# Side-chain swaps in an antibody against a PAAR protein

Our target was a PAAR repeat-containing protein from Burkholderiaceae.

Target sequence: MATMLAIKGNRTTTGGQVLEGDENFSDENGALAKDGGLASCGRCGHPGPMLGTAQGWGLTGATAAVKDNDIVACQCPRGVNRVIARSEYYDG

Starting antibody Fv, with heavy (H:) and light (L:) chains each numbered sequentially: VH: EVQLVQSGAEVKKPGSSVKVSCKASGYTFTYSYIHWVRQAPGQGLEWIGEIVVHFGITKYNQKFKDRATLTVDKSTSTAYMELSSLRSEDTAVYYCARSDVGSSELPFEVWGQGTLVTVSS VL: DIQMTQSPSSVSASVGDRVTITCKASQSIDDELAWYQQKPGKSPKLLIYKDNTLASGVPSRFSDSGSGTDFTLTISSLQPEDFATYFCQQLKDLPETFGGGTKVEIK

Structure prediction before any mutation:
């Protein structure tokens, strides 16, 4: 099954959101999120980079896009803050 | 076949430092957290800290924050734990352990074999 | 830090017995708990985590239950290879603390 990819503005499991996306890979629904791009955290209040696992997307300055449920490495315990992807982009 | 292989036992004097290695194989090293846990003889398990391999971001148990340093070398798929200002109460088996970043919860799924560090005067 | 209180500290039981080990957290950890088995001279081995999820290769006689602060590991029919020390670990907050362990001895 294909996995949905995140875009700037997508929410996270702690009530944060994806703060950054690739302006060179975007449409009217938003810019595709990149590995290493920032997302905020509604629990700890400290943004962190997203660990994007979707390889092969040809993004500006990144090796991967961000899948649904990929980790945000904020200051919360590991796995607490995860991206909730909602877009028209799919991996696979 | 996911494996974590640790460096050998060490005997250290008080006040010195030790650096334990943990070489990973059988998975994509960057898609993991590496944790360090110790166990004094006949005692329970104590979490020292963790490192997000991809970003090098560390978090420490406050008890060890001033003495422990966690690092990774991505080119060799190896994690390191350095503990400084050693005391006799630091005598323990030190374990590395892995959590996969792809699952919905992140237990310590794979453990290294342990490295005995003995601190004696 | 979240304190994990494990009981009993040891238990002697016969092959075939039902063995129950408890773990109590000092505050709610929802269902964020893992159980490990450790045999003498060996590293810990993951048994169960969150939602009674058995790790690969773990026999079905192992189960857990509970949520909030009170958790139980059950071995439904004790086998000779189950002689070991068992630890719980909370995964809710840092530091991810462990219980003190329960040594299971076969009579």
């Amino acid at each position: 099954m294909a996995t949905m990819l995140a875009i700037k503005g997508n929410r996270t499991t702690t009530g944060g959101q994806v703060l950054e996306g690739d302006e060179n890979f975007s449409d009217e629904n938003g810019a595709l999120a990149k590995d290493g791009g920032l997302a905020s955290c509604g629990r700890c209040g400290h943004p962190g980079p997203m660990l994007g696992t979707a390889q092969g997307w040809g993004l500006t300055g990144a090796t991967a896009a961000v899948k649904d449920n990929d980790i945000v490495a904020c200051q919360c315990p590991r796995g607490v803050n995860r991206v909730i992807a909602r877009s028209e982009y799919y991996d696979g | 076949e996911v494996q974590l292989v640790q460096s050998g036992a060490e005997v250290k004097k008080p006040g010195s430092s030790v650096k334990v290695s943990c070489k990973a194989s059988g998975y994509t090293f960057t898609y993991s957290y590496i944790h360090w846990v110790r166990q004094a003889p006949g005692q329970g398990l104590e979490w020292i800290g963790e490192i997000v391999v991809h970003f090098g971001i560390t978090k420490y148990n406050q008890k060890f924050k001033d003495r422990a340093t966690l690092t990774v070398d991505k080119s060799t798929s190896t994690a390191y734990m350095e503990l400084s200002s050693l005391r006799s109460e630091d005598t323990a088996v030190y374990y590395c352990a892995r959590s996969d970043v792809g699952s919905s919860e992140l237990p310590f799924e794979v453990w290294g074999q342990g490295t005995l560090v003995t601190v004696s005067s | 830090d979240i304190q994990m209180t494990q009981s009993p500290s040891s238990v002697s039981a016969s092959v075939g017995d039902r063995v129950t080990i408890t773990c109590k957290a000092s505050q709610s950890i929802d269902d964020e708990l893992a159980w490990y088995q450790q045999k003498p001279g060996k590293s810990p081995k993951l048994l169960i985590y969150k939602d009674n999820t058995l790790a690969s290769g773990v026999p079905s006689r192992f189960s857990d239950s509970g949520s909030g602060t009170d958790f139980t590991l059950t071995i439904s029919s004790l086998q000779p290879e189950d002689f070991a020390t068992y630890f719980c670990q909370q995964l809710k907050d840092l530091p991810e603390t462990f219980g003190g362990g329960t040594k299971v001895e076969i009579k």

Nothing here was measured at the bench; every structure and binding effect was a computational prediction.

## 1. L:D93->M + L:E96->W

The first mutant replaced two acids in CDR-L3. L:D93 had formed a salt bridge with the target's R43, and L:E96 with its R78 (target residues carry no prefix). Following these swaps, the binder was predicted to bind far less tightly, so the starting design remained the parent, our best so far.

No reliable complex emerged. Losing charge partners for the arginines was the likely cause, though the two swaps could not be judged separately.

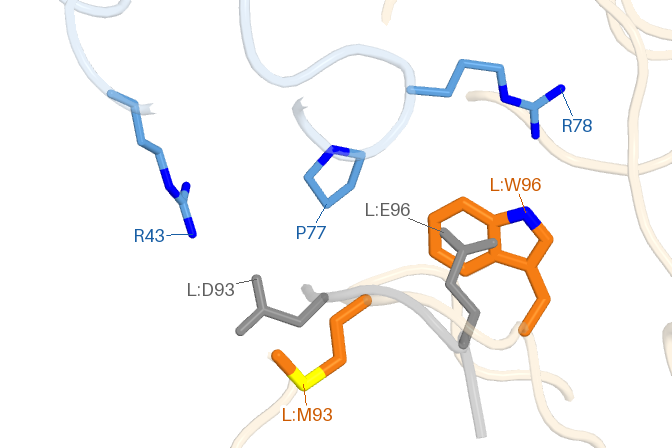
L:D93->M + L:E96->W near R43, P77 and R78, with old side chains gray, new ones orange and target residues blue. Throughout, dashed lines are the polar contacts of just the one model drawn; the description keeps to bonds found in a majority of the models.

## 2. H:Y33->R

In CDR-H1, the ring of H:Y33 lay against R78. The arginine mutant was predicted to associate far less readily than the parent.

Its placement on the target was uncertain. The swap presumably removed a flat packing surface while setting one positive charge beside another.

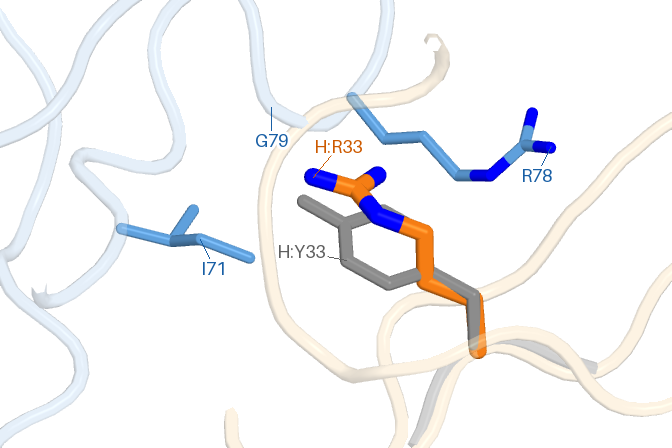
H:Y33->R laid onto the earlier design's pose, with target I71, R78 and G79.

## 3. L:L94->M

Back in CDR-L3, L:L94 rested on P77. With methionine there, predicted binding was about level with the parent, and leucine stayed.

Methionine touched the same proline, so one aliphatic side chain apparently stood in for another.

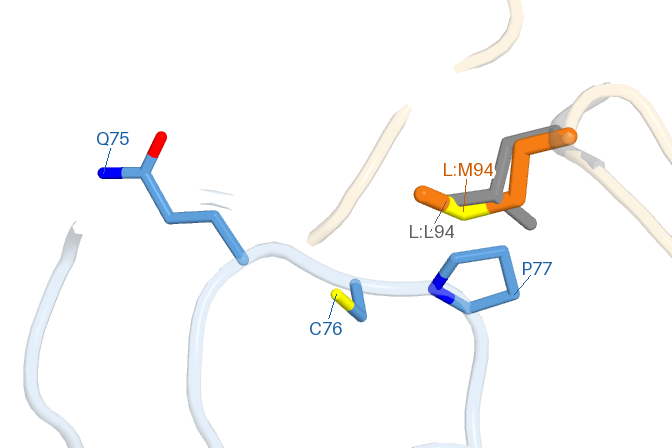
L:L94->M beside target Q75, C76 and P77.

## 4. L:L91->Y

L:L91, in the same loop, only grazed R78. Once tyrosine was in place, the binder was expected to hold the target far more tightly, and this mutant became the parent.

Yet tyrosine also only grazed R78, so direct contacts did not explain the gain. The larger ring may have steadied the loops around that arginine.

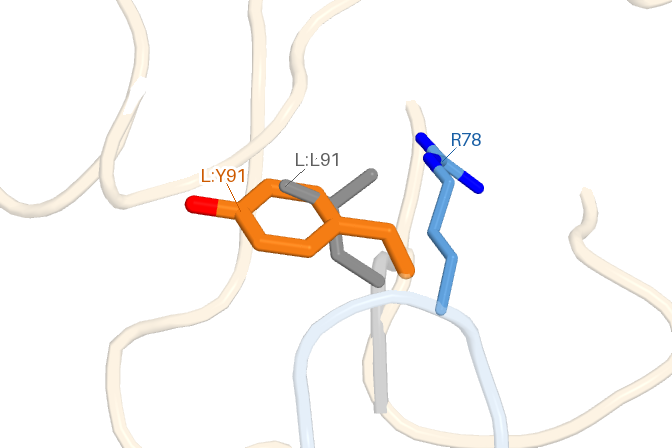
L:L91->Y near target R78.

## 5. H:F108->L

In the new parent, H:F108 of CDR-H3 pressed against R78. Following the swap to leucine, the binder was predicted to bind less tightly, and phenylalanine was kept.

Leucine scarcely reached R78, although H:S99 gained a hydrogen bond to it. An aromatic face suits arginine's flat, charged end, and the hydrogen bond probably could not make up for losing it.

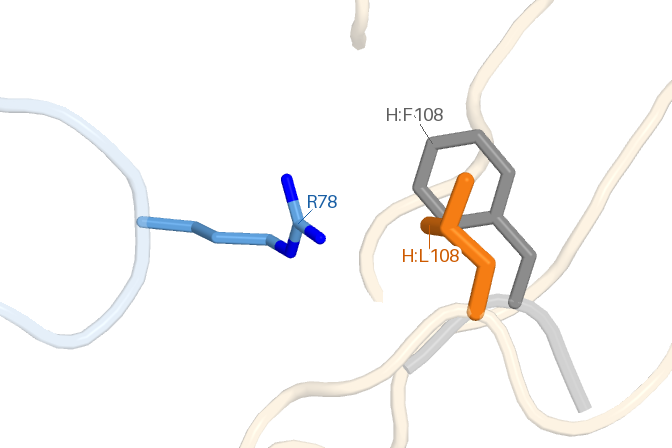
H:F108->L near target R78.

## 6. H:H54->K

In CDR-H2, H:H54 hydrogen-bonded to D35 and touched both D35 and L51. The lysine mutant was predicted to associate about as readily as the parent and was not carried forward.

Lysine still touched both residues and formed a salt bridge with D35. Elsewhere, H:Y31 gained packing against Q55, while H:F55 lost A73. It looked like an even trade between two ways of meeting an acid.

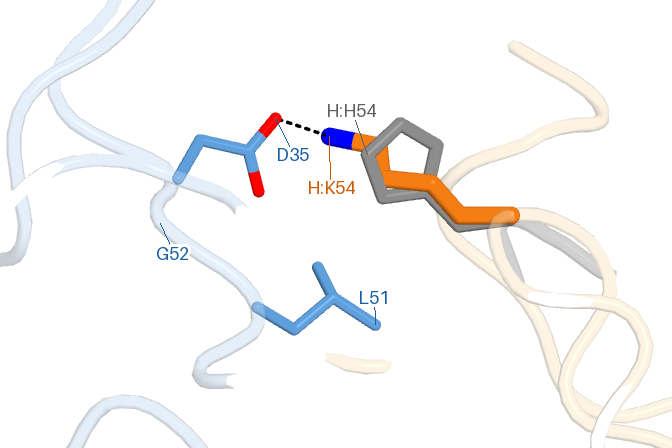
H:H54->K with target D35, L51 and G52.

## 7. H:F55->H

Next door, H:F55 covered a patch made of G36, P49, M50, L51 and A73. Histidine at this position sent predicted binding far below that of the parent.

It hydrogen-bonded to D35 and touched D35 and L51, leaving the rest of the patch. H:V52 picked up L51, but H:Y31 lost L51 and H:V101 lost I71. A smaller, polar ring seemed a poor match for this largely nonpolar surface.

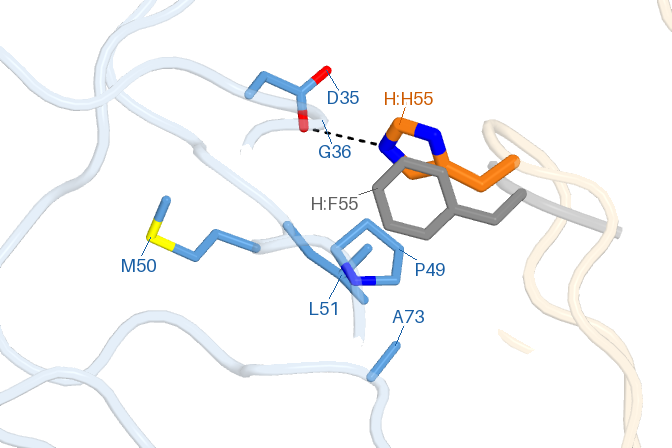
H:F55->H among target D35, G36, P49, M50, L51 and A73.

## 8. L:K92->Y

L:K92 in CDR-L3 held its positive charge close to that of R43. Once it became tyrosine, the binder was expected to hold the target more loosely, so lysine stayed.

The new residue lay against R43 and made a backbone hydrogen bond to it. Those contacts looked favorable and did not account for the decline. Removing an apparent repulsion was no guarantee of a better design.

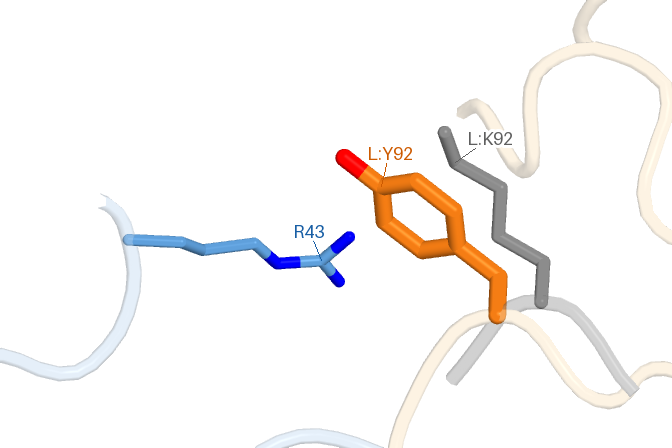
L:K92->Y beside target R43.

## 9. H:V101->E

H:V101 in CDR-H3 nestled against L51 and I71. Following the swap to glutamate, the binder was predicted to bind far less tightly than the parent.

There was no dependable pose to inspect. A carboxylate beside two hydrophobic side chains would probably have to shed water for little in return.

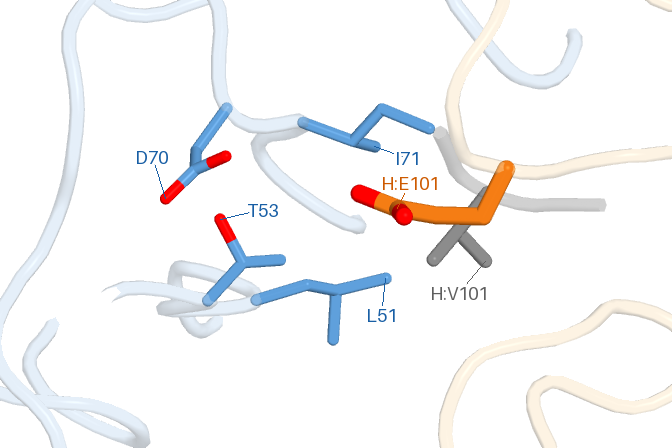
H:V101->E with target L51, T53, D70 and I71.

## 10. H:Y31->S + L:D93->Y

H:Y31 in CDR-H1 touched L51 and hydrogen-bonded to Q55, while L:D93 paired with R43. The double mutant was predicted to associate far less readily than the parent.

It could not be placed with confidence. Serine likely lacked the reach of the ring, and tyrosine could not supply the acid's charge. Both mutants lacking L:D93 fared badly, but each carried a second swap, so its own contribution stayed unresolved.

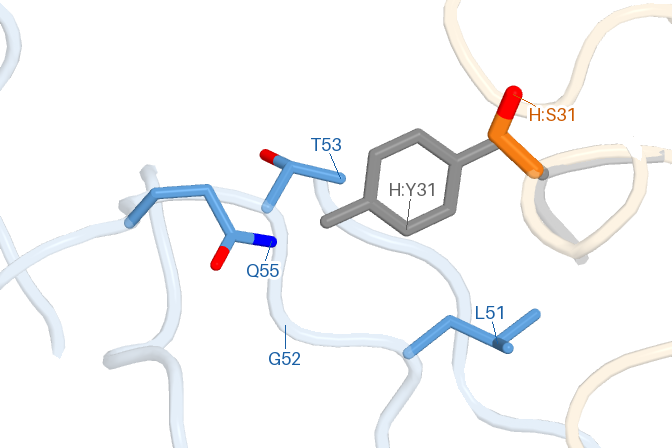
H:Y31->S with target L51, G52, T53 and Q55.

## 11. H:I57->F + H:S104->T

H:I57 in CDR-H2 leaned on P49, and H:S104 in CDR-H3 made a backbone hydrogen bond to R82. With both swaps on the binder, predicted binding was down against the parent, and neither was kept.

Phenylalanine still met P49, and threonine preserved the bond to R82. Extra bulk at either site may have fitted less well, but the contacts gave no clear answer.

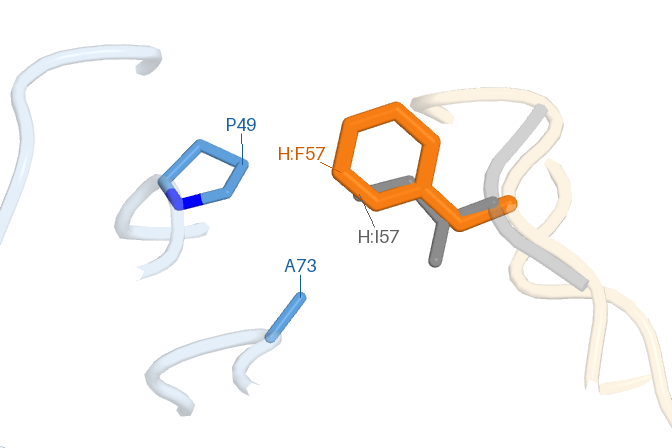
H:I57->F near target P49 and A73.

## 12. H:F55->S

This mutant returned to H:F55, the ring spanning G36, P49, M50, L51 and A73. Once serine replaced it, the binder was expected to hold the target far more loosely.

No trustworthy pose remained. Together with the histidine result, this suggested that the patch needed a large hydrophobic side chain.

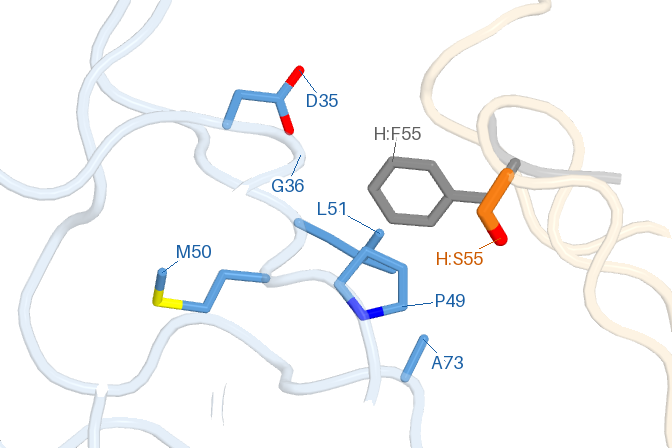
H:F55->S among target D35, G36, P49, M50, L51 and A73.

## 13. L:L94->Y

L:L94 was still resting on P77. Following the swap to tyrosine, the binder was predicted to bind more tightly, and this mutant, which also carried L:L91->Y, became the parent.

Tyrosine kept the proline contact and added a hydrogen bond to the backbone of R78, although H:K59 lost its bond to the backbone of C76. A ring tipped with a hydroxyl could both pack and hydrogen-bond, which plausibly set it apart from leucine and methionine.

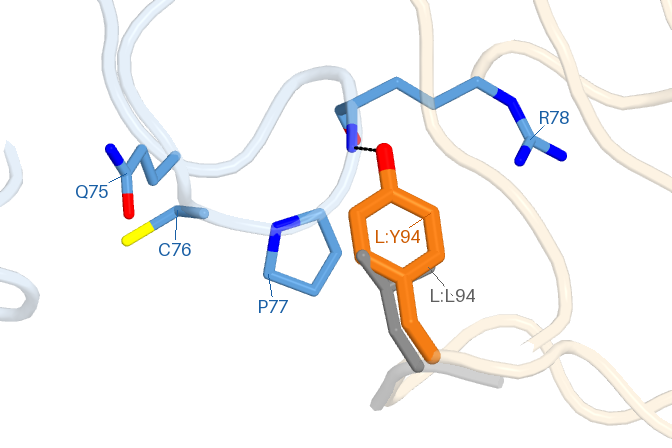
L:L94->Y beside target Q75, C76, P77 and R78.

## 14. H:G102->R

H:G102 in CDR-H3 had no consistent contact with the target. The arginine mutant was predicted to associate about as readily as the parent, which stayed unchanged.

Arginine reached T53. Perhaps that contact only just repaid the cost of ordering a long, flexible side chain.

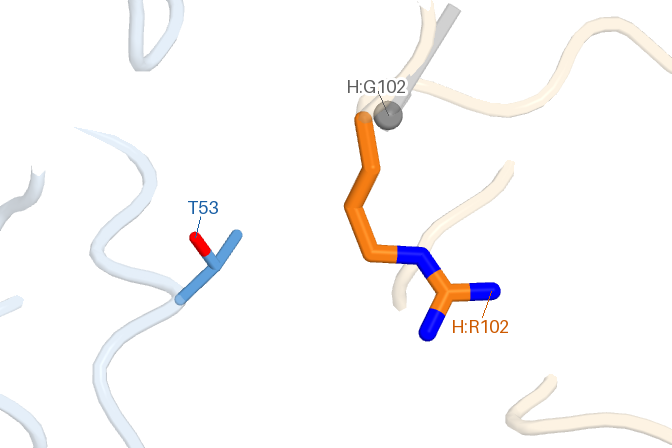
H:G102->R near target T53.

## 15. H:Y33->N

Here H:Y33, the ring lying against R78, gave way to a small, neutral amide. With asparagine on the binder, predicted binding was far below that of the parent.

The mutant had no well-defined position on the target. Since arginine and asparagine both fared badly here, charge repulsion could hardly be the whole explanation. The missing ring was the likelier common cause.

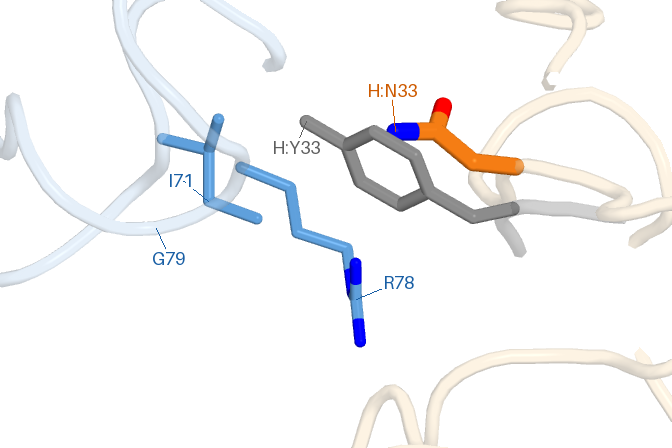
H:Y33->N laid onto the earlier design's pose, with target I71, R78 and G79.

## 16. H:G102->R + L:E96->D

H:G102 had no lasting partner on the target, while L:E96 formed a salt bridge with R78. Once both swaps were in place, the binder was expected to hold the target more tightly, and this mutant became the parent.

Arginine again touched T53, and aspartate kept the salt bridge. H:E50 and L:Y94 gained packing against R78, while H:L106 lost its contact with I71 and its backbone hydrogen bond to R78. Because H:G102->R alone had changed little in the same parent, the gain pointed to L:E96->D, by itself or together with the arginine. The shorter acid may have let its neighbors settle more closely around R78.

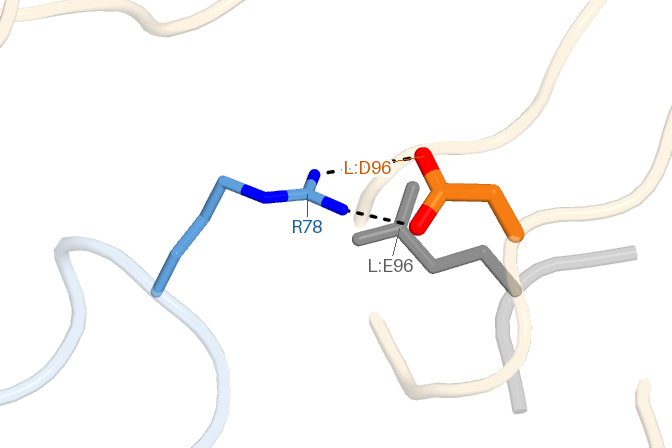
L:E96->D beside target R78.

## 17. H:Y33->M + L:D96->L

In this parent, H:Y33 touched I71 and R78, and L:D96 paired with R78. Following the two swaps, the binder was predicted to bind far less tightly, and both were dropped.

Methionine kept R78 but lost I71, and leucine made no stable target contact. H:E50 and L:Y94 stopped packing against R78, L:Y94 picked up C76, and L:K92 came near the like charge of R43. The pocket around R78 had apparently loosened, though neither swap could be singled out.

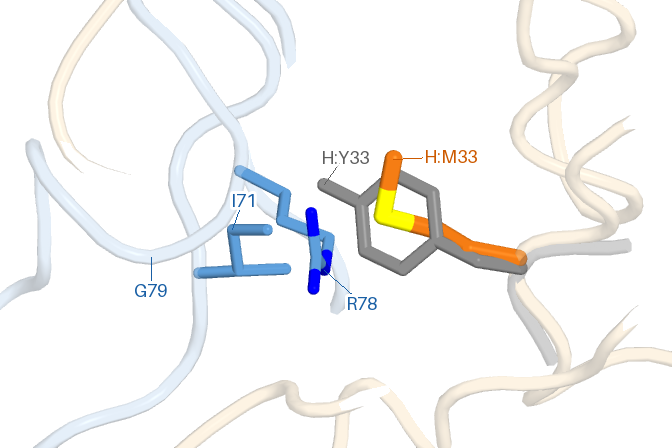
H:Y33->M with target I71, R78 and G79.

## The best design and what the target favored

The best design was mutant 16, carrying H:G102->R + L:L91->Y + L:L94->Y + L:E96->D. Its interface was modelled with confidence, and its predicted binding was far better than that of the start.

Final sequence: VH: EVQLVQSGAEVKKPGSSVKVSCKASGYTFTYSYIHWVRQAPGQGLEWIGEIVVHFGITKYNQKFKDRATLTVDKSTSTAYMELSSLRSEDTAVYYCARSDVRSSELPFEVWGQGTLVTVSS VL: DIQMTQSPSSVSASVGDRVTITCKASQSIDDELAWYQQKPGKSPKLLIYKDNTLASGVPSRFSDSGSGTDFTLTISSLQPEDFATYFCQQYKDYPDTFGGGTKVEIK

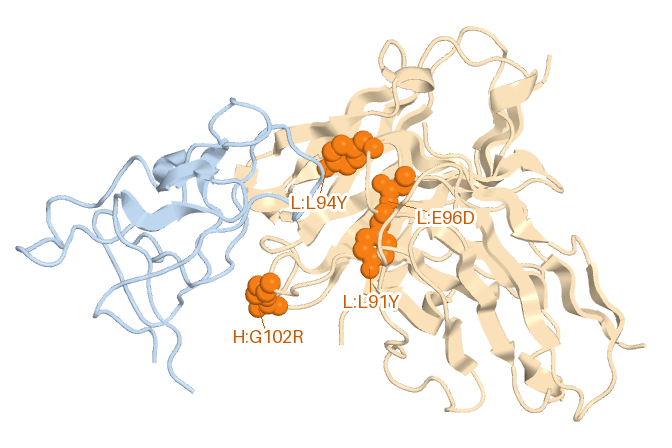
The whole final complex, with the target pale blue, the binder pale orange and side chains that differ from the start as orange spheres.

Above all, the predictions favored surrounding the target's R78 with acids and rings. H:E50 and L:D96 supplied salt bridges, while H:Y33, H:H35, H:L106 and L:Y94 supplied packing. Tyrosine at L:94 also covered P77 and bonded to the target's backbone. Tyrosine at L:91 and phenylalanine at H:108 each outperformed leucine, the former for reasons the contacts did not reveal.

They also favored hydrophobic cover for the surface around P49, L51 and I71, with a large ring at H:55 and a compact nonpolar side chain at H:101, flanked by H:Y31 and H:I57. Hydrogen bonds completed the interface, from H:Y31 to Q55, H:H54 to D35, H:K59 to the C74 backbone, and the CDR-H3 backbone to R82. There was room for variation at H:54, which accepted lysine, and at H:102, which accepted glycine or arginine.

The predictions argued against polar or charged side chains on the hydrophobic patch, and against stripping rings or acids from around R78. Near R43, they supported leaving L:K92 and, less certainly, L:D93 as they were.